# Refining a minibinder against a Psychromonas terminase

The target is a terminase from Psychromonas, possibly just one domain of it: MSTDHKYNISNIAEMLGFGRDTVRKRIKAAGLPKAGREGNADLYYLKDAAVALLGNTGSTGSAVDPNKMKPGDRRAWYQSENERLKFELETSVLCLAEEVRTQFSNLAKPMIAELEILPDILERDCGLSPDAVSMVQSKIDDLRNNIAQAVENL

The starting design is a 93-residue minibinder: MDERAFRAARRLAERFRRRVRDPGSPEEAVRFHALKYLAYMAASLISLLYELGSDEGEEAVREFFRGKLAEVGLEDEADDFDEMLREFLRELR

Folding the sequences together gives this model.
């Protein structure tokens, strides 16, 4: 659902702050497949257009060609979870409420998981007593519960 | 979130609405809420460390969070994180 948002070139240019001709040239150069039609206008996924405009490394033309952008090409996009997360953070101009919640979780979850080692770091680097370390760990548990509730309220 | 943290979060939300061209943008909302909650977590931990008598905890926690932002390619967001952290610390310390 959230990845089905499609826009014409004029709307993409306006949303991303580029000139209309620039967007057209970059879409053509990247070989982006049309995502559909609306009346007499060709539509493109904003996500794909954003990669073409912002990613000068040719990431849309890497291992995936236009034929692989059809149904089923989604699995090729899971080759690198980190690249997908970075792309979504840099080009998230088209989000539904559920997609906002998912992107927030993807951004925050790895960092929250890393908090498990923070008590050990603080014990060694700041000289925390074992009792203080236990209190820090308990606080981290409370904070993780709070962020789960915050995600629900998005 | 206690009342002090809520006051900081409210000020941050007002600042976000004034500074960002389209505060209703889902992209801007995701960025704001993610950084806000990370800064709140850091401030809460720092506040606890001050209560426990640690003067060194603030820098350790700050650098931990900034380091993790850099690991995921969000180095440009580290300054916004610091600004938000300062606002929460003004209320929680």
């Amino acid at each position: 659902m959230s990845t089905d948002h499609k826009y014409n070139i004029s709307n993409i240019a306006e949303m991303l702050g580029f000139g209309r001709d620039t967007v057209r040239k970059r879409i053509k150069a990247a070989g982006l497949p049309k995502a559909g039609r609306e009346g007499n206008a060709d539509l493109y996924y904003l996500k794909d257009a954003a990669v073409a405009l912002l990613g000068n490394t040719g990431s849309t033309g890497s291992a995936v060609d236009p034929n692989k952008m059809k149904p089923g090409d989604r699995r090729a996009w899971y080759q690198s979870e980190n690249e997908r997360l970075k792309f979504e953070l840099e080009t998230s101009v088209l989000c539904l409420a559920e997609e906002v919640r998912t992107q927030f979780s993807n951004l925050a979850k790895p960092m929250i998981a890393e908090l498990e080692i923070l008590p050990d770091i603080l014990e060694r680097d700041c000289g925390l007593s074992p009792d203080a370390v236990s209190m820090v760990q308990s606080k981290i548990d409370d904070l993780r519960n709070n962020i789960a509730q915050a995600v629900e309220n998005l | 979130m206690d009342e002090r943290a809520f006051r900081a979060a409210r000020r941050l939300a007002e600042r976000f609405r004034r500074r960002v061209r389209d505060p209703g943008s889902p992209e801007e909302a995701v960025r704001f809420h993610a950084l806000k909650y990370l800064a709140y977590m850091a401030a809460s931990l720092i506040s606890l460390l001050y209560e426990l008598g640690s003067d060194e905890g603030e820098e350790a926690v700050r650098e931990f969070f900034r380091g993790k932002l850099a690991e995921v390619g969000l180095e440009d967001e580290a300054d916004d994180f610091d600004e938000m952290l300062r606002e929460f610390l003004r209320e929680l310390r």

The site is a largely helical, hydrophobic surface running from target Leu96 to Leu154, with charged residues such as Glu114 and Lys139 among the nonpolar ones. The binder meets it mainly through helices 2 and 3.

Every structure and outcome here comes from computational prediction, with no laboratory measurement. Each step makes replacements in the best design so far and is compared with it.

## Step 1: Leu49 to Trp, Phe65 to Leu

Predicted affinity is far lower, with no reliable binding arrangement. Binder Leu49 on helix 2 originally touches target Leu122 and Leu128, and Phe65 on helix 3 touches target Leu115. Tryptophan may crowd its spot, or leucine may leave a gap.

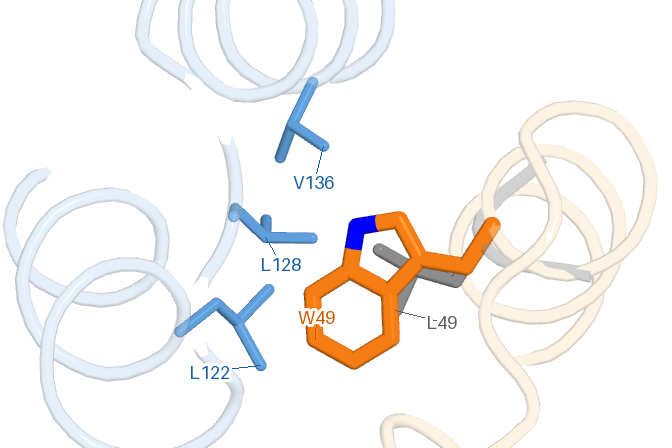
Leu49 to Trp near target Leu122, Leu128 and Val136, overlaid on the earlier pose, with the old side chain gray, the new one orange and target residues blue. The close-ups each come from a single predicted structure, whose polar contacts are dashed; the text counts only contacts that most of the models share.

## Step 2: Leu45 to Phe, Leu52 to Glu, Phe64 to Trp

This variant is predicted to bind far more weakly, and its placement is uncertain. Binder Leu45 normally meets target Lys139, Ile140 and Leu143; Leu52 meets Ala132 and Met135; and Phe64 covers the stretch from Glu114 to Ile121. Added bulk or charge could each disturb this mostly nonpolar packing.

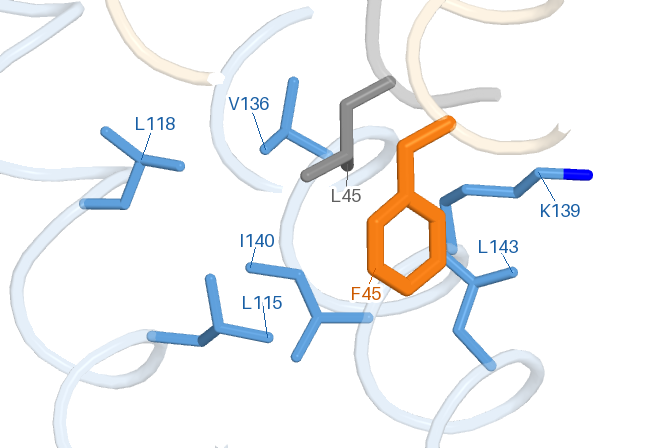
Leu45 to Phe, overlaid on the earlier pose near target Lys139, Ile140 and Leu143.

## Step 3: Met41 to Tyr, Leu48 to Ala, Phe64 to Arg

The combination is predicted to impair binding severely, leaving no dependable model of the complex. Binder Met41 originally reaches target Leu115, Leu143 and Ile147, while Leu48 lies against Met135, Val136 and Lys139. A rigid ring at 41, lost surface at 48 or charge at 64 could be responsible.

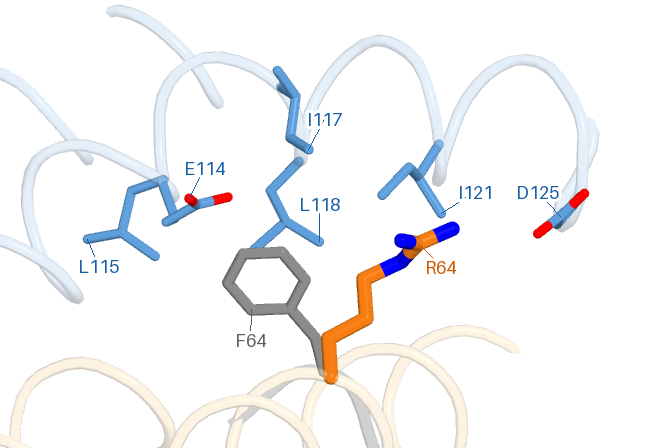
Phe64 to Arg, overlaid on the earlier pose near target Glu114, Leu115, Leu118 and Ile121.

## Step 4: Leu48 to Gln, Leu49 to Glu

A much weaker binder is expected, again without a trustworthy pose. Both leucines face hydrophobic target residues, including Leu122 and Val136, which probably offer little compensation for stripping water from polar groups.

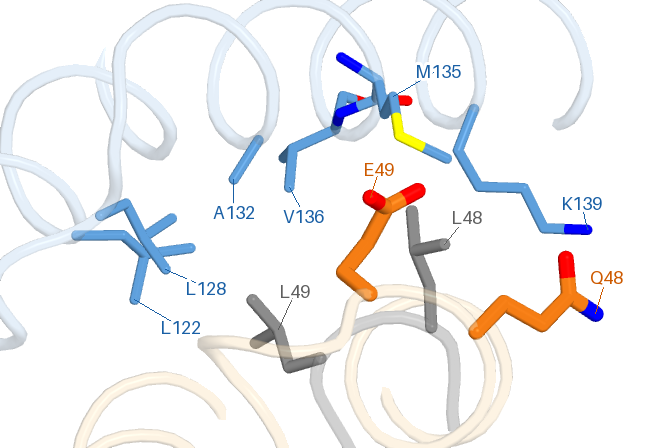
Leu48 to Gln and Leu49 to Glu, overlaid on the earlier pose near target Leu122, Leu128, Met135 and Val136.

## Step 5: Pro26 to Gly, Gly57 to Ala

Predicted affinity is about the same, though the pose shifts. Binder residue 26, on helix 2, only grazes target Val100 in either form. On helix 3, Ala57 firms up a marginal contact with target Cys126. Neither replacement is kept.

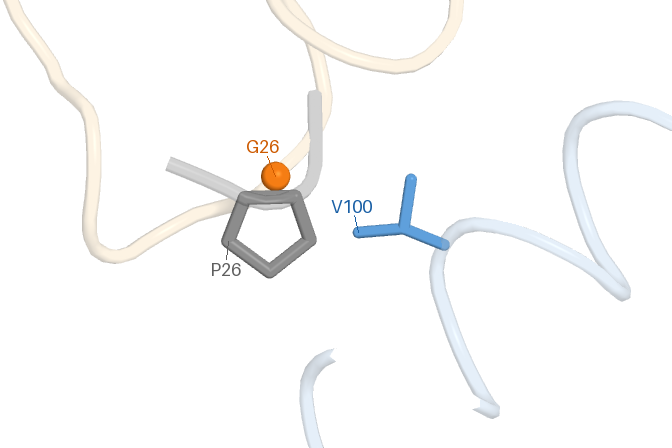
Pro26 to Gly beside target Val100, with the old binder overlaid on the new pose.

## Step 6: Glu27 to Leu, Leu48 to Tyr, Phe64 to Val

Predicted affinity falls sharply, and no convincing pose emerges. Binder Glu27 has no lasting target contact to lose, so the likelier causes are tyrosine fitting poorly against target Met135 and Val136, or valine covering too little around Leu118.

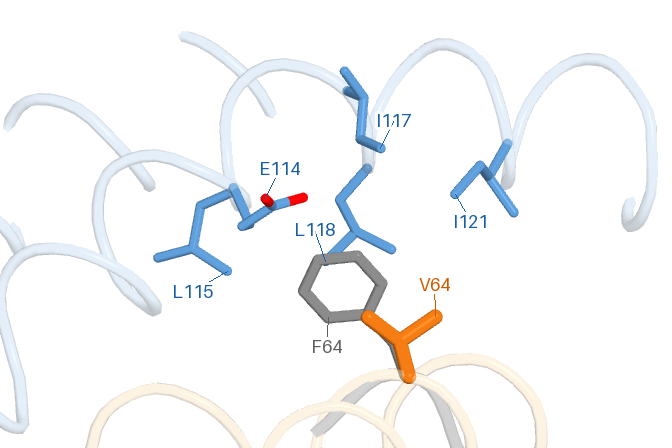
Phe64 to Val, overlaid on the earlier pose near target Leu115, Ile117, Leu118 and Ile121.

## Step 7: Leu49 to Phe, Leu69 to Asn

The design is predicted to bind more weakly. Binder Phe49 keeps target Leu122 and Leu128 and adds Val136, but Asn69 on helix 3 nearly loses leucine's contact with Met111. The pose shifts, and binder Phe65 leaves target Leu115. Lost hydrophobic packing may outweigh the gain.

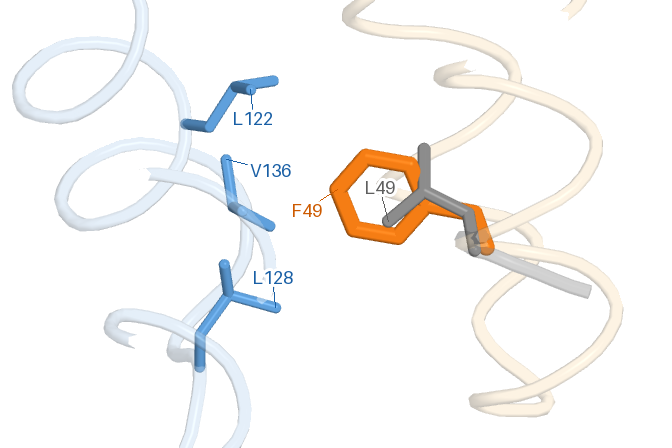
Leu49 to Phe near target Leu122, Leu128 and Val136, with the old binder overlaid on the new pose.

## Step 8: Lys68 to Gln

Predicted affinity is higher, and this becomes the best design so far. Binder Lys68 on helix 3 touches target Met111 and forms a salt bridge with Glu114; in the shifted pose, Gln68 simply rests against Glu114. These contacts do not explain the gain, but the salt bridge appears dispensable.

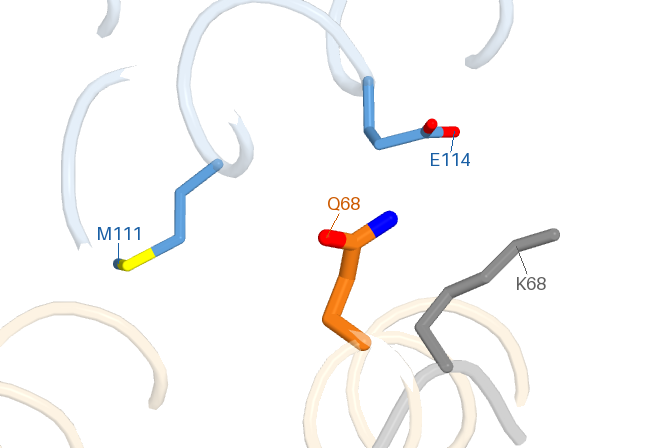
Lys68 to Gln near target Met111 and Glu114, with the old binder overlaid on the new pose.

## Step 9: His33 to Phe, Met41 to Lys

The pair is predicted to impair binding and is dropped. On helix 2, Phe33 keeps target Phe104 and adds Val93, while Lys41 keeps Leu143 but loses Ile147. The pose shifts: binder Tyr37 gains a hydrogen bond to the target Asn146 backbone, but Tyr40 and Ser44 leave Leu143. Placing a charge on this hydrophobic patch is a plausible cost.

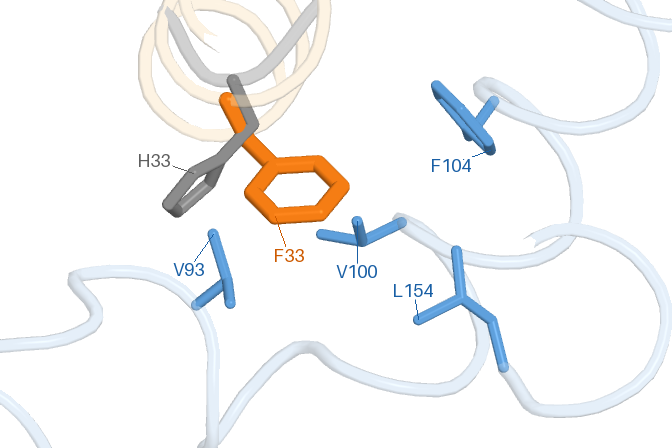
His33 to Phe near target Val93, Val100 and Phe104, with the old binder overlaid on the new pose.

## Step 10: His33 to Trp, Leu48 to Met

This variant is expected to be a weaker binder. Met48 preserves leucine's contacts, but Trp33 gives up target Phe104 and merely brushes Leu89. Binder Tyr37 also loses target Ala150. The large ring may not fit where histidine does.

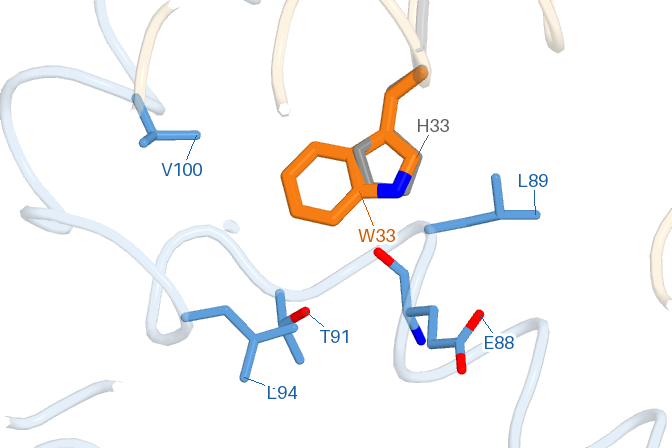
His33 to Trp near target Leu89 and Leu94, with the old binder overlaid on the new pose.

## Step 11: Arg17 to Lys

Predicted binding is essentially unchanged despite a shifted pose, so arginine stays. This helix 1 replacement keeps its positive charge, and neither side chain steadily contacts the target.

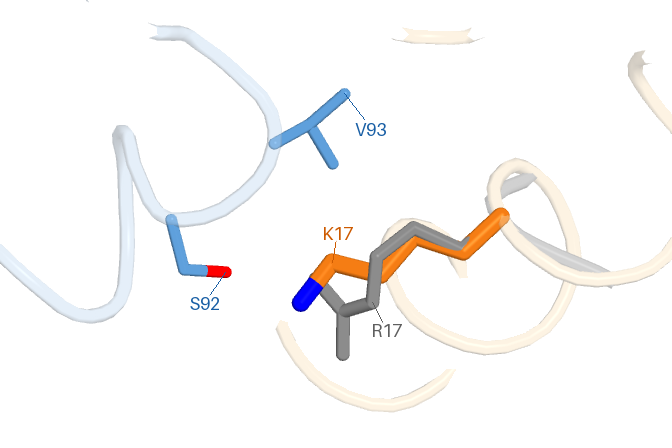
Arg17 to Lys near target Ser92 and Val93, with the old binder overlaid on the new pose.

## Step 12: Pro26 to Ile, Leu38 to His, Met84 to Phe

The design is predicted to bind more tightly, and all three replacements carry forward. Binder Pro26 by now touches target Leu96; Ile26 also reaches Glu99 and Val100. His38 on helix 2 keeps leucine's contact with target Met111, which binder Met41, Phe65 and Gln68 now join, although Phe64 loses Ile117 and Ile121. Residue 84, on helix 4, stays off the interface. Isoleucine's wider hydrophobic reach may help, but its effect is not isolated.

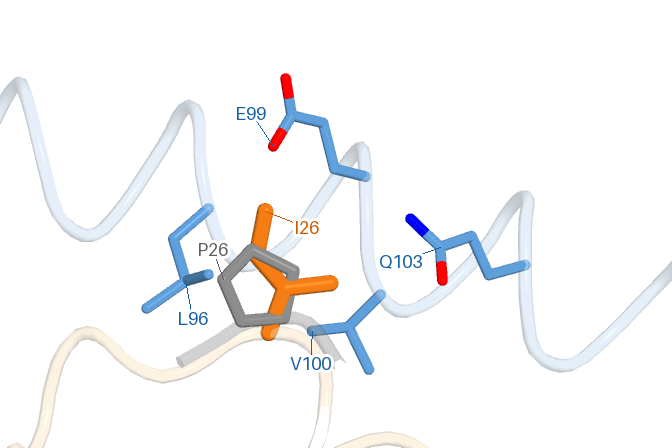
Pro26 to Ile near target Leu96, Glu99, Val100 and Gln103.

## Step 13: Leu52 to Arg

Predicted affinity is lower, so leucine stays. Near the end of helix 2, Arg52 keeps target Met135 but loses Ala132. Binder Phe64 regains Ile117 and Ile121, yet Phe65 leaves Met111 and binder Glu71 approaches the like-charged target Glu114. The nonpolar spot facing residue 52 probably suits leucine better than a long, charged side chain.

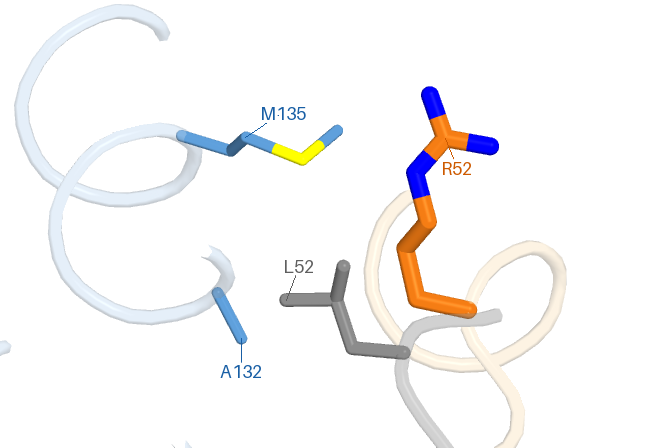
Leu52 to Arg beside target Ala132 and Met135.

## Step 14: Met41 to Ala, Ile46 to Ala

These replacements are predicted to improve binding, and both are kept. Binder Ala41 retains target Leu143 but gives up methionine's contacts with Met111, Leu115 and Ile147. Residue 46, also on helix 2, has no stable target contact either way.

Elsewhere, binder Tyr40 gains a hydrogen bond to target Asn146, Glu56 meets Cys126 and Phe64 regains Ile121, while helix 3 loses contacts with Met111 and Leu122. Smaller side chains may let helix 2 settle better, though neither alanine can be credited alone.

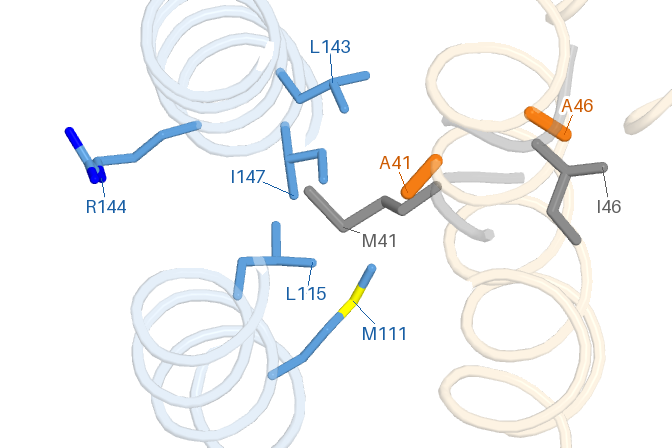
Met41 to Ala and Ile46 to Ala, shown with target Met111, Leu115, Leu143 and Ile147.

## Step 15: Arg10 to Glu

Predicted affinity holds about level, and the replacement is not adopted. The charge reversal on helix 1 lies away from the target. Binder Gln68 gains a hydrogen bond to target Glu114, without evident benefit.

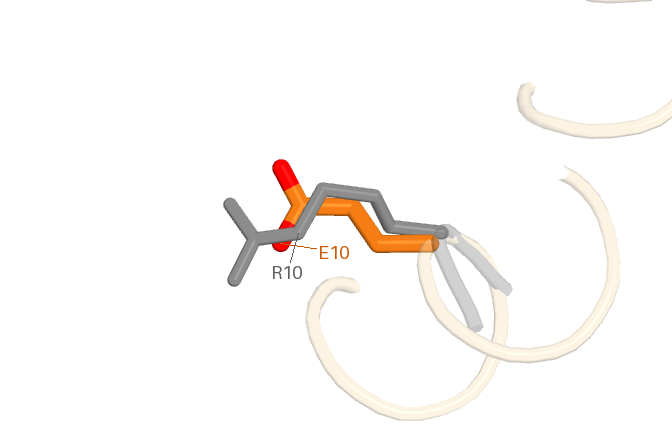
Arg10 to Glu, with no target residue close enough to draw.

## Step 16: Met1 to Gln

Weaker binding is predicted. Binder Met1, in the N-terminal loop, rests against target Asn146, whereas Gln1 makes no lasting contact. Binder Val61 regains target Leu122, but Tyr40 loses its hydrogen bond, Ile26 leaves Val100 and Ala34 leaves Leu107. Methionine may help hold the binder in position.

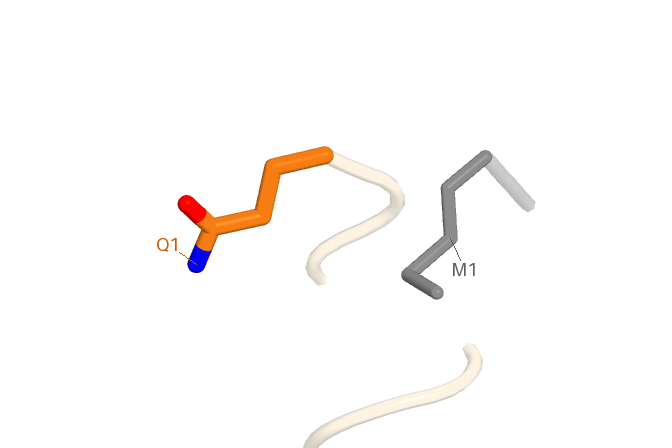
Met1 to Gln, with the old binder overlaid on the new pose and no target residue close enough to draw.

## Step 17: Ser47 to Glu

Predicted affinity is much the same, and serine stays. Although on helix 2, neither side chain engages the target, which probably explains why the charge is tolerated.

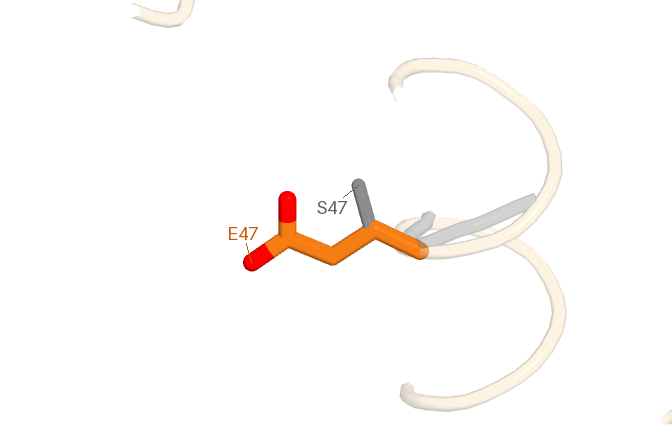
Ser47 to Glu, with no target residue close enough to draw.

## The resulting design

The best design overall comes from step 14: MDERAFRAARRLAERFRRRVRDPGSIEEAVRFHALKYHAYAAASLASLLYELGSDEGEEAVREFFRGQLAEVGLEDEADDFDEFLREFLRELR

It carries Pro26 to Ile, Leu38 to His, Met41 to Ala, Ile46 to Ala, Lys68 to Gln and Met84 to Phe. It is predicted to bind far more tightly than the starting design, and its interface is modelled with confidence.

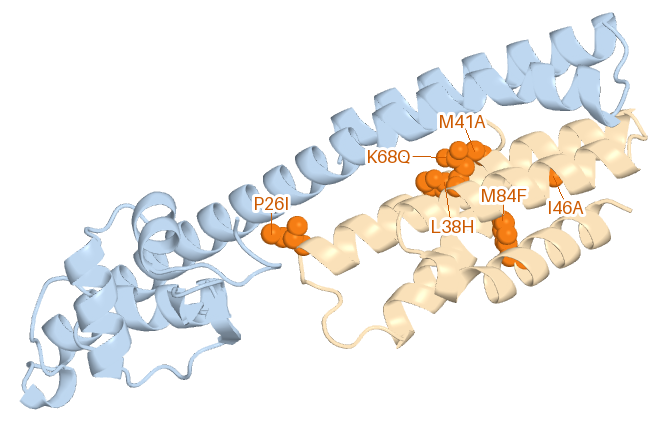
The whole final complex, with the target pale blue, the binder pale orange and side chains that differ from the start as orange spheres.

## What this target wants

The predictions favor a long, mostly hydrophobic face on binder helix 2. At one end, Ile26 and Val30 cover target Val100, with His33 and Tyr37 against Phe104. In the middle, a small residue at 41 suits target Leu143, at least alongside Ala46, and Tyr40 hydrogen-bonds to Asn146, which Met1 also touches. Further along, leucines at 45, 48, 49 and 52 cover the surface from target Leu122 to Leu143.

On helix 3, the predictions favor keeping Phe64 and Phe65 against the patch around target Leu115, and neutral glutamine over lysine at 68.

They disfavor arginine at 52 and glutamine at 1. Charged or polar groups among the other hydrophobic contacts, and larger rings at 33, 41, 45, 48, 49 or 64, also look best avoided, though those were only tried in combination. Replacements at 10, 17 and 47, off the interface, make little predicted difference.